Reshaping a minibinder against a DUF3617 domain protein

Let's begin with a phenylalanine. It sits on a loop of our target, a DUF3617 domain-containing protein from Brevundimonas, beside strands that mix small nonpolar residues with arginines.

Here is the target sequence: MRTIMIGLAMAVLATQAAAQNQTAGFFAFRGEGERGWEATCTLQRVGGRTLQREMTGPRDAQQVIAARSIIGGRCEFRASTTGPLTLEFDDTRFQCPFTSPPGTCGTVIAAGQSGAFDVRIRN

And here is our starting minibinder, 82 residues long: NLVSPEALDAILRILGYDRVAAVYPVRDHVAVLLRNRKTGEYAFQIFNSDGDEVAISRASKDRDEIMDELRAALAERGLKLN

Here is the predicted structure of the unmutated complex.
């Protein structure tokens, strides 16, 4: 009886590991706003590595955080005090963290406001 | 190693397909030329094989000026447009 239970536990662990490896995706997140905005993401990559990525906006250019093989994480952001921050998120592989019209995933953050969201794989 | 098709598709989606003027794959990097249809301004971004943005330009209506800056940014990394 004890030997049979040990064998079943090993099979369950192997199955769970394989399923987790199938839930990674390419992460892409964009910000655009007046100078002084920022966003920081702490991302979890397959294999247990953690990445930190930042983006800040010069006035005339947009910034992107992109990374392969992401299974989850958390992003925090802050709009400039002088203007709004437009955020867009690629929700192909990850749940859209914003309330958005169909076919889009983004939001506008009012000047001086901050926010955060968790990065979660789509079911 | 080249940027994967999944990574390239995600990069172009997040940048906005209507803003993409040209895509330049360069070894394991990709450079994307963007054009803002409202302002007529060009800019570029360069991504490495991990999808990290490694260079970003200012915006300018002078496409040739932006392309010269793109070539210089690639050259700083030992890369050259074909």
């Amino acid at each position: 009886m004890r030997t049979i239970m040990i064998g079943l536990a090993m099979a369950v662990l192997a199955t769970q590991a394989a399923a987790q490896n199938q839930t990674a995706g390419f992460f892409a997140f964009r910000g655009e706003g007046e100078r002084g905005w920022e966003a920081t993401c702490t991302l979890q990559r397959v294999g247990g590595r953690t990445l930190q990525r930042e983006m800040t906006g010069p006035r005339d250019a947009q910034q992107v955080i992109a990374a392969r093989s992401i299974i989850g994480g958390r992003c925090e952001f802050r709009a400039s005090t002088t203007g709004p921050l437009t955020l867009e998120f690629d929700d192909t592989r990850f749940q859209c963290p914003f309330t958005s019209p169909p076919g889009t995933c983004g939001t506008v953050i009012a000047a001086g406001q901050s926010g955060a969201f968790d990065v979660r794989i789509r079911n | 190693n080249l940027v994967s098709p999944e990574a390239l598709d995600a990069i172009l989606r997040i940048l906005g397909y209507d803003r993409v003027a040209a895509v330049y794959p360069v070894r394991d990097h990709v450079a994307v030329l963007l054009r803002n249809r409202k302002t007529g301004e060009y800019a570029f971004q360069i991504f490495n094989s991990d999808g990290d943005e490694v260079a970003i330009s200012r915006a300018s209506k002078d496409r040739d000026e932006i392309m010269d800056e793109l070539r210089a940014a690639l050259a700083e990394r030992g890369l050259k447009l074909n």

The structures and binding effects I describe, however plausible, are computed rather than measured.

The binder's first helix gathers Glu6, Ala7, Ala10 and Ile11 around that phenylalanine, Phe26, while a binder loop carrying Asp50 and Asp52 faces target arginines. We compare each mutant with the working design, the best one so far.

Our first mutant changes binder arginine 19, aspartate 50 and glycine 51 all to glutamate. The predicted outcome for target engagement is a loss. Position 19, on the first strand, gives up its salt bridge to target Glu32. In the loop, Glu50 pairs with target Arg45 instead of Arg68, and Glu51 leans on Arg68. The whole binder shifts too, so we can't blame any one substitution.

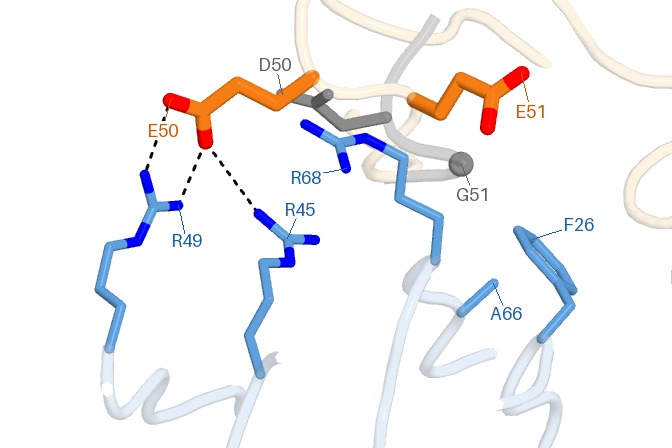
Aspartate 50 and glycine 51 to glutamate, with old side chains in gray, new ones in orange, and target residues including Arg45 and Arg68 in blue. These views use one predicted model apiece and draw its polar contacts as dashes; the text follows the consensus of the predictions, so the two can differ.

Now take isoleucine 14 to tryptophan, in the first helix: it sharply weakens predicted affinity. Ile14 nestles among target Ala28, Phe29, Arg30, Val64, Glu88, Phe89 and Asp90. With tryptophan, no reliable bound arrangement emerges, perhaps because the large ring cannot fit there.

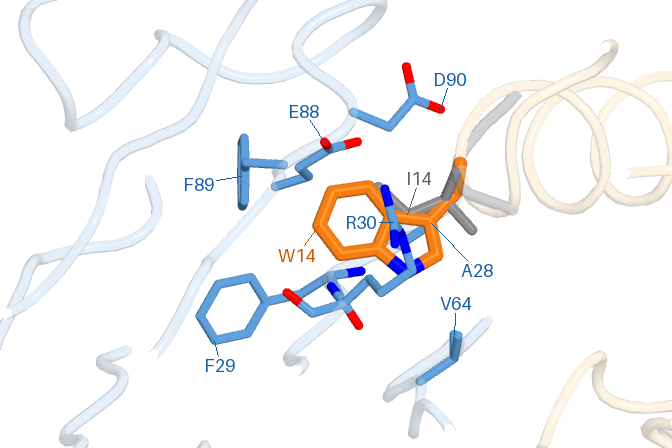
Isoleucine 14 to tryptophan, overlaid on the earlier pose among target Ala28, Arg30, Glu88 and Asp90.

If we introduce alanine 10 to valine, aspartate 50 to phenylalanine and aspartate 52 to glycine, the computed verdict is severe impairment. Val10 keeps target Phe26 and reaches Asp90, but the binder moves, and its loop loses salt bridges to target Arg68 and Arg53. Removing two acids from a basic surface is a plausible cause.

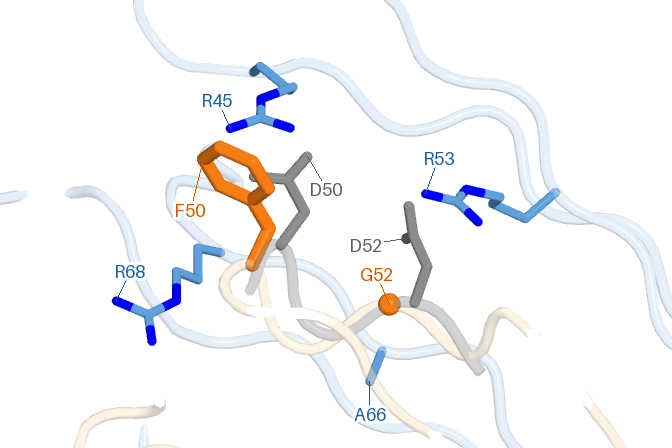
Aspartate 50 to phenylalanine and aspartate 52 to glycine, near target Arg53 and Arg68.

For glutamate 6 to methionine, isoleucine 14 to threonine and leucine 15 to alanine, the modelled outcome is a large loss. The binder has no dependable placement. These helix substitutions remove the charge that pairs with target Arg93 and make the well-packed position 14 smaller and more polar; either could matter. Leu15 only grazes the target to begin with.

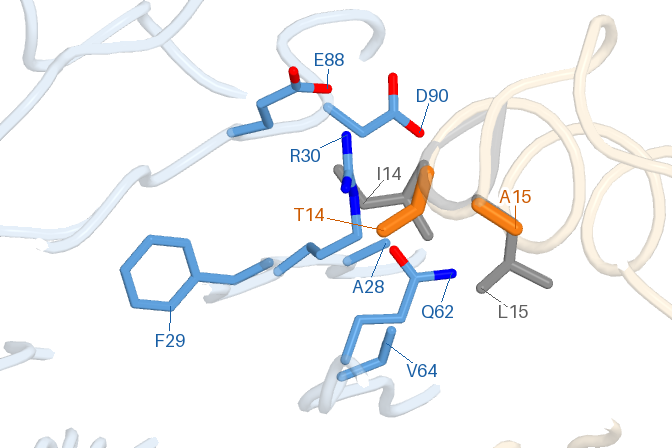
Isoleucine 14 to threonine and leucine 15 to alanine, overlaid on the earlier pose near target Arg30 and Val64.

Consider glycine 51 to isoleucine: it greatly weakens expected affinity. The loop glycine hardly meets target Phe26 and Ala66, whereas isoleucine rests against Ala66. That added contact doesn't explain the result, but the loop may need a backbone shape that glycine adopts more easily.

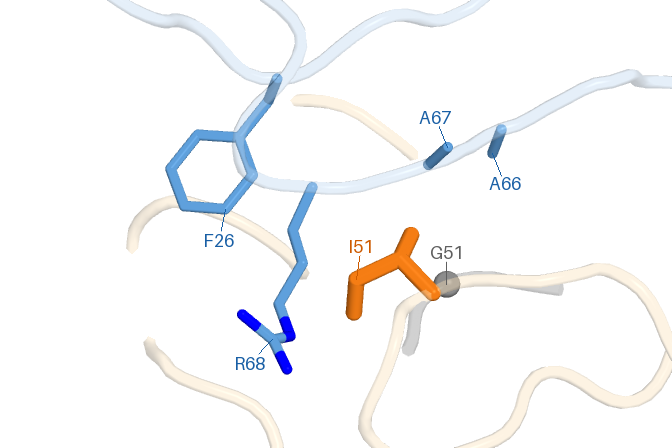
Glycine 51 to isoleucine, beside target Phe26, Ala66 and Arg68.

If we change arginine 19 to phenylalanine, predicted binding is impaired. Arg19 lies near the like charge of target Arg30 but forms a salt bridge with Glu32. Phenylalanine makes no lasting contact, suggesting that in this pose the bridge is worth more than the repulsion costs.

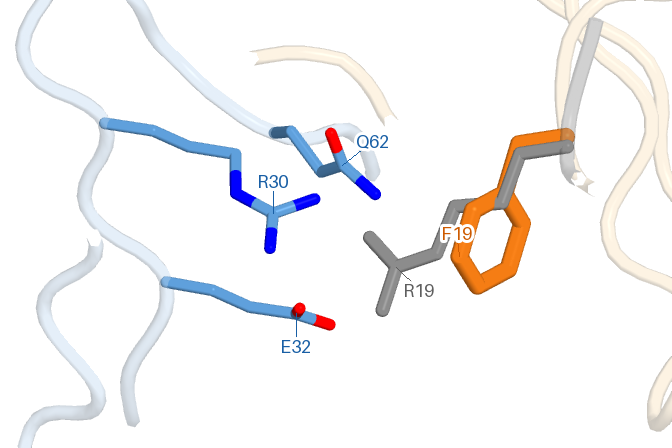
Arginine 19 to phenylalanine, with target Arg30, Glu32 and Gln62.

The computed outcome of arginine 13 to histidine is a loss. From the helix, Arg13 forms a salt bridge with target Asp90 and a hydrogen bond with Thr92. Histidine still touches and hydrogen-bonds to Asp90, but it probably lacks the charge and reach to do arginine's job.

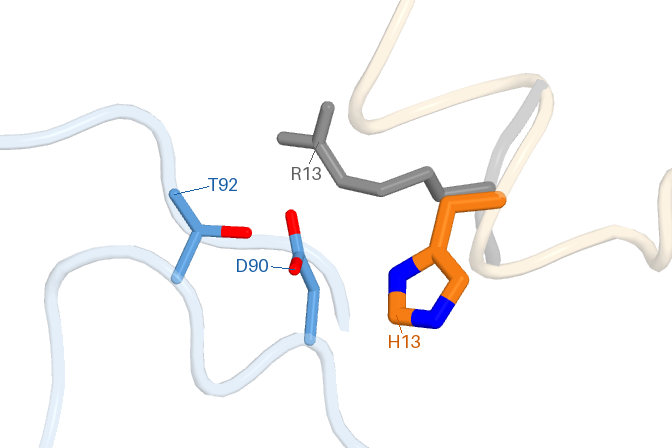
Arginine 13 to histidine, facing target Asp90 and Thr92.

Turn to phenylalanine 47 to leucine, on the third strand: it weakens predicted affinity greatly. Phe47 lies against target Val64, and the mutant finds no convincing pose. That contact alone seems too little to explain this, so the ring may also support the binder's own fold.

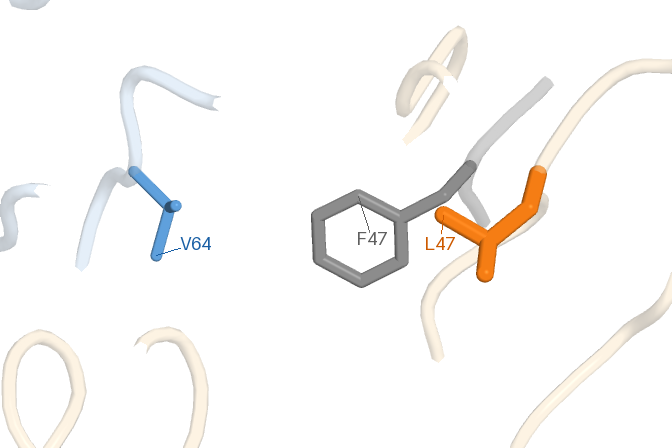
Phenylalanine 47 to leucine, overlaid on the earlier pose beside target Val64.

If we introduce glycine 51 to valine, the modelled verdict is severe impairment. Like glycine, valine only skims the target, here at Ala66, Ala67 and Arg68. As with isoleucine, I suspect a branched side chain strains the loop.

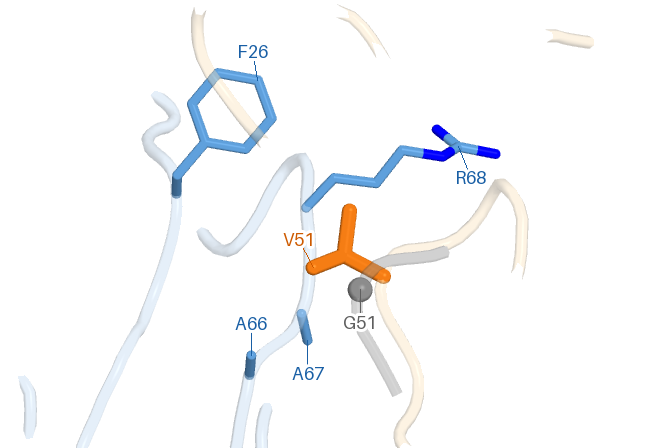
Glycine 51 to valine, near target Ala66, Ala67 and Arg68.

With alanine 7 to serine, isoleucine 11 to leucine and arginine 19 to glutamate, the predicted outcome is a large loss. The helix substitutions reshape the surface that holds target Phe26, while Glu19 puts an acid where arginine paired with target Glu32. No trustworthy complex results, and we can't separate these effects.

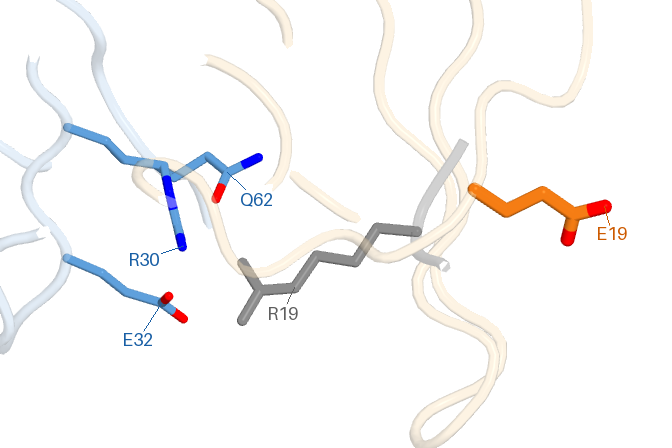
Arginine 19 to glutamate, overlaid on the earlier pose near target Arg30 and Glu32.

Now take glutamate 53 to glycine, in the loop: it greatly improves predicted affinity. Glu53 merely brushes target Gln62, Gln63 and Val64, whereas Gly53 makes a backbone-to-backbone hydrogen bond with target Ala66. Glycine's flexibility presumably lets the loop settle against that strand. Binder Asp52 now rests on target Ala67, and binder Glu6 hydrogen-bonds to the backbone of Phe26, while binder Arg19 leaves both Arg30 and Glu32. This mutant becomes the working design.

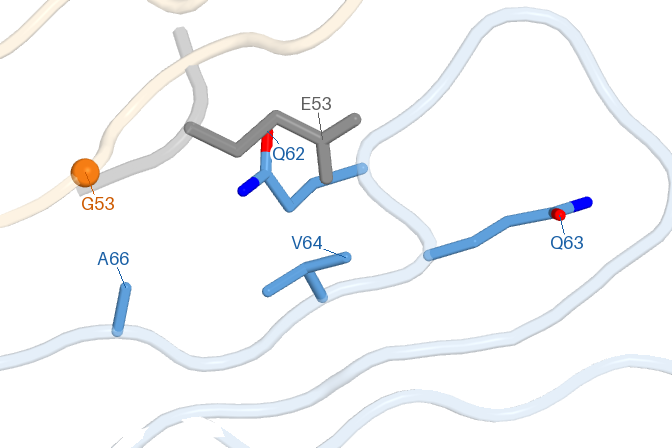
Glutamate 53 to glycine, alongside target Gln62, Gln63, Val64 and Ala66.

If we add isoleucine 56 to lysine, on the fourth strand, the computed verdict is impairment. In the working design Ile56 sits against target Val64, while lysine lies against Gln63. Binder Ile14 and Leu15 gain contacts, but apparently these don't repay the lost nonpolar pairing.

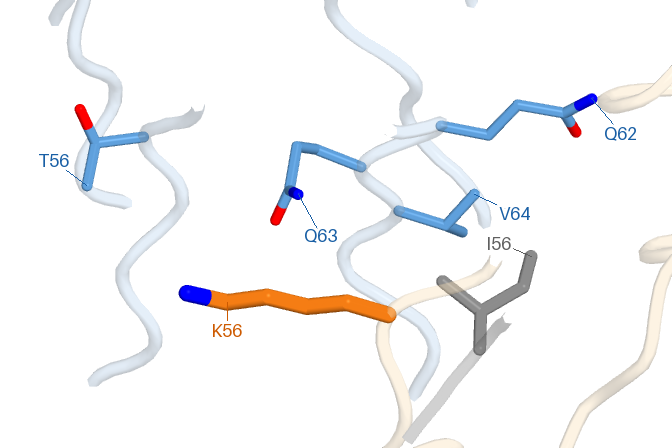
Isoleucine 56 to lysine, near target Gln63 and Val64.

The expected outcome of aspartate 52 to tyrosine is a large loss. Asp52 now bridges target Arg45 and Arg53 and hydrogen-bonds to the backbone of Arg68. The mutant has no credible docking, probably because a bulky neutral ring cannot replace a compact acid between arginines.

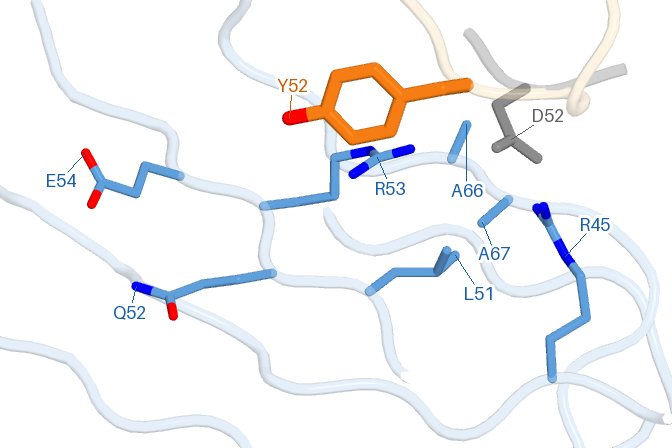
Aspartate 52 to tyrosine, overlaid on the earlier pose near target Arg45, Arg53 and Ala67.

Consider arginine 13 to lysine, leucine 15 to phenylalanine and aspartate 52 to lysine: together they sharply weaken modelled affinity. Phe15 gains packing on target Arg30 and Val64, but Lys13 keeps only a hydrogen bond to target Thr92, and Lys52 brings positive charge against target Arg53. The binder shifts and Gly53 loses its backbone bond. The missing salt bridges at positions 13 and 52 are likely contributors.

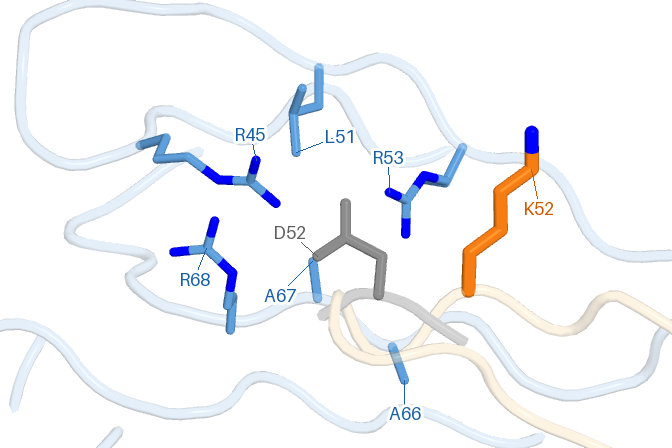
Aspartate 52 to lysine, among target Arg45, Arg53 and Arg68.

If we introduce glutamate 6 to glutamine, isoleucine 11 to proline and arginine 13 to glutamate, predicted binding is severely impaired. No clear pose emerges, and each substitution is suspect. Gln6 lacks the charge for target Arg93, proline may distort the helix beside Phe26, and Glu13 would face another acid in target Asp90.

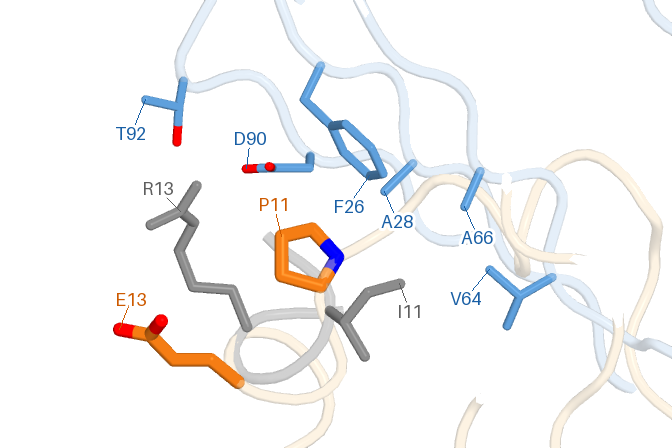
Arginine 13 to glutamate and isoleucine 11 to proline, overlaid on the earlier pose near target Phe26 and Asp90.

For arginine 13 to aspartate, isoleucine 14 to valine and aspartate 52 to histidine, the computed outcome is a large loss. The binder's placement is uncertain. Plausibly it suffers at both patches, losing its charged partners for target Asp90, Arg45 and Arg53 while trimming the side chain that sits against target Ala28 and Phe89.

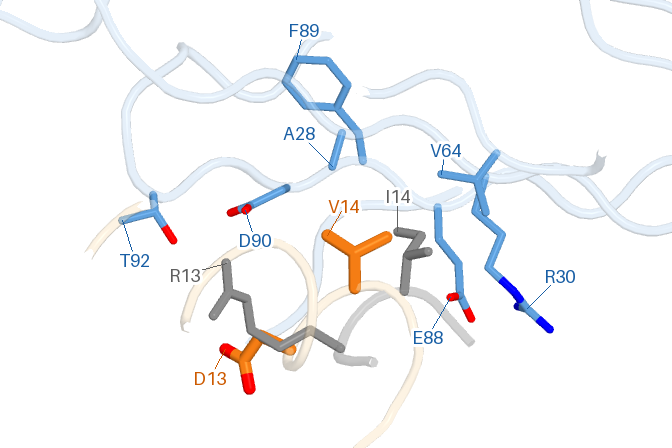
Isoleucine 14 to valine and arginine 13 to aspartate, with target Ala28, Phe89, Asp90 and Thr92.

Now take alanine 7 to serine, aspartate 50 to glutamate and isoleucine 56 to threonine: together they improve predicted affinity. Ser7 still lies against target Phe26, while Thr56 scarcely reaches Val64. Glu50 keeps its backbone hydrogen bond to target Arg68 and adds salt bridges to Arg45 and Arg49, and binder Leu2 comes to rest on Arg68. The longer acid may be what helps, but it is never tested alone, and both Glu50 and Ser7 also appear in losing mutants. We keep all three substitutions.

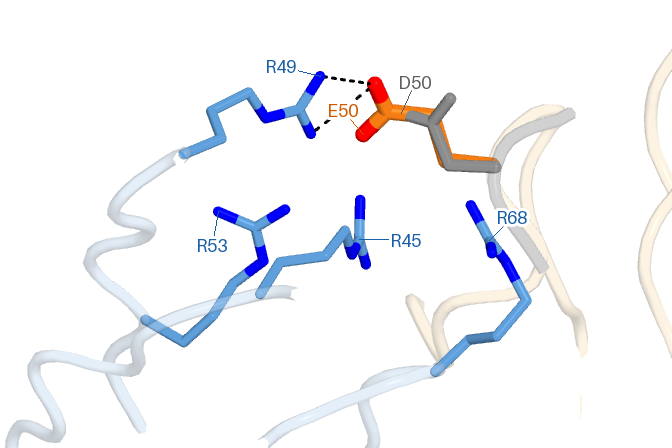
Aspartate 50 to glutamate, facing target Arg45, Arg49, Arg53 and Arg68.

Our best design therefore carries Ser7, Glu50, Gly53 and Thr56. Its interface is confidently modelled, and it is predicted to bind far better than the start.

Here is its sequence: NLVSPESLDAILRILGYDRVAAVYPVRDHVAVLLRNRKTGEYAFQIFNSEGDGVATSRASKDRDEIMDELRAALAERGLKLN

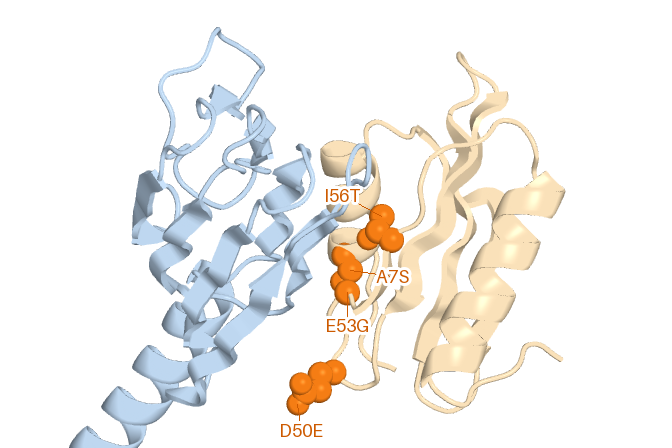
The whole final complex, with the target pale blue, the binder pale orange, and side chains that differ from the start as orange spheres.

So what does this target want? The predictions favor a helix that surrounds target Phe26 with Glu6, small residues at 7 and 10, and Ile11. They favor isoleucine at binder position 14, tucked against the strands, and arginine at 13 for target Asp90 and Thr92, with Glu6 also meeting target Arg93.

In the binder loop, they favor acids at 50 and 52 facing target Arg45, Arg49 and Arg53, and glycines at 51 and 53, the latter bonding through its backbone to target Ala66. They also favor keeping binder Phe47, although it makes no steady contact in the final complex. And they warn against a bulky ring at 14, branched side chains at 51, lysine at 56, and removing or reversing the charges at 13 and 52.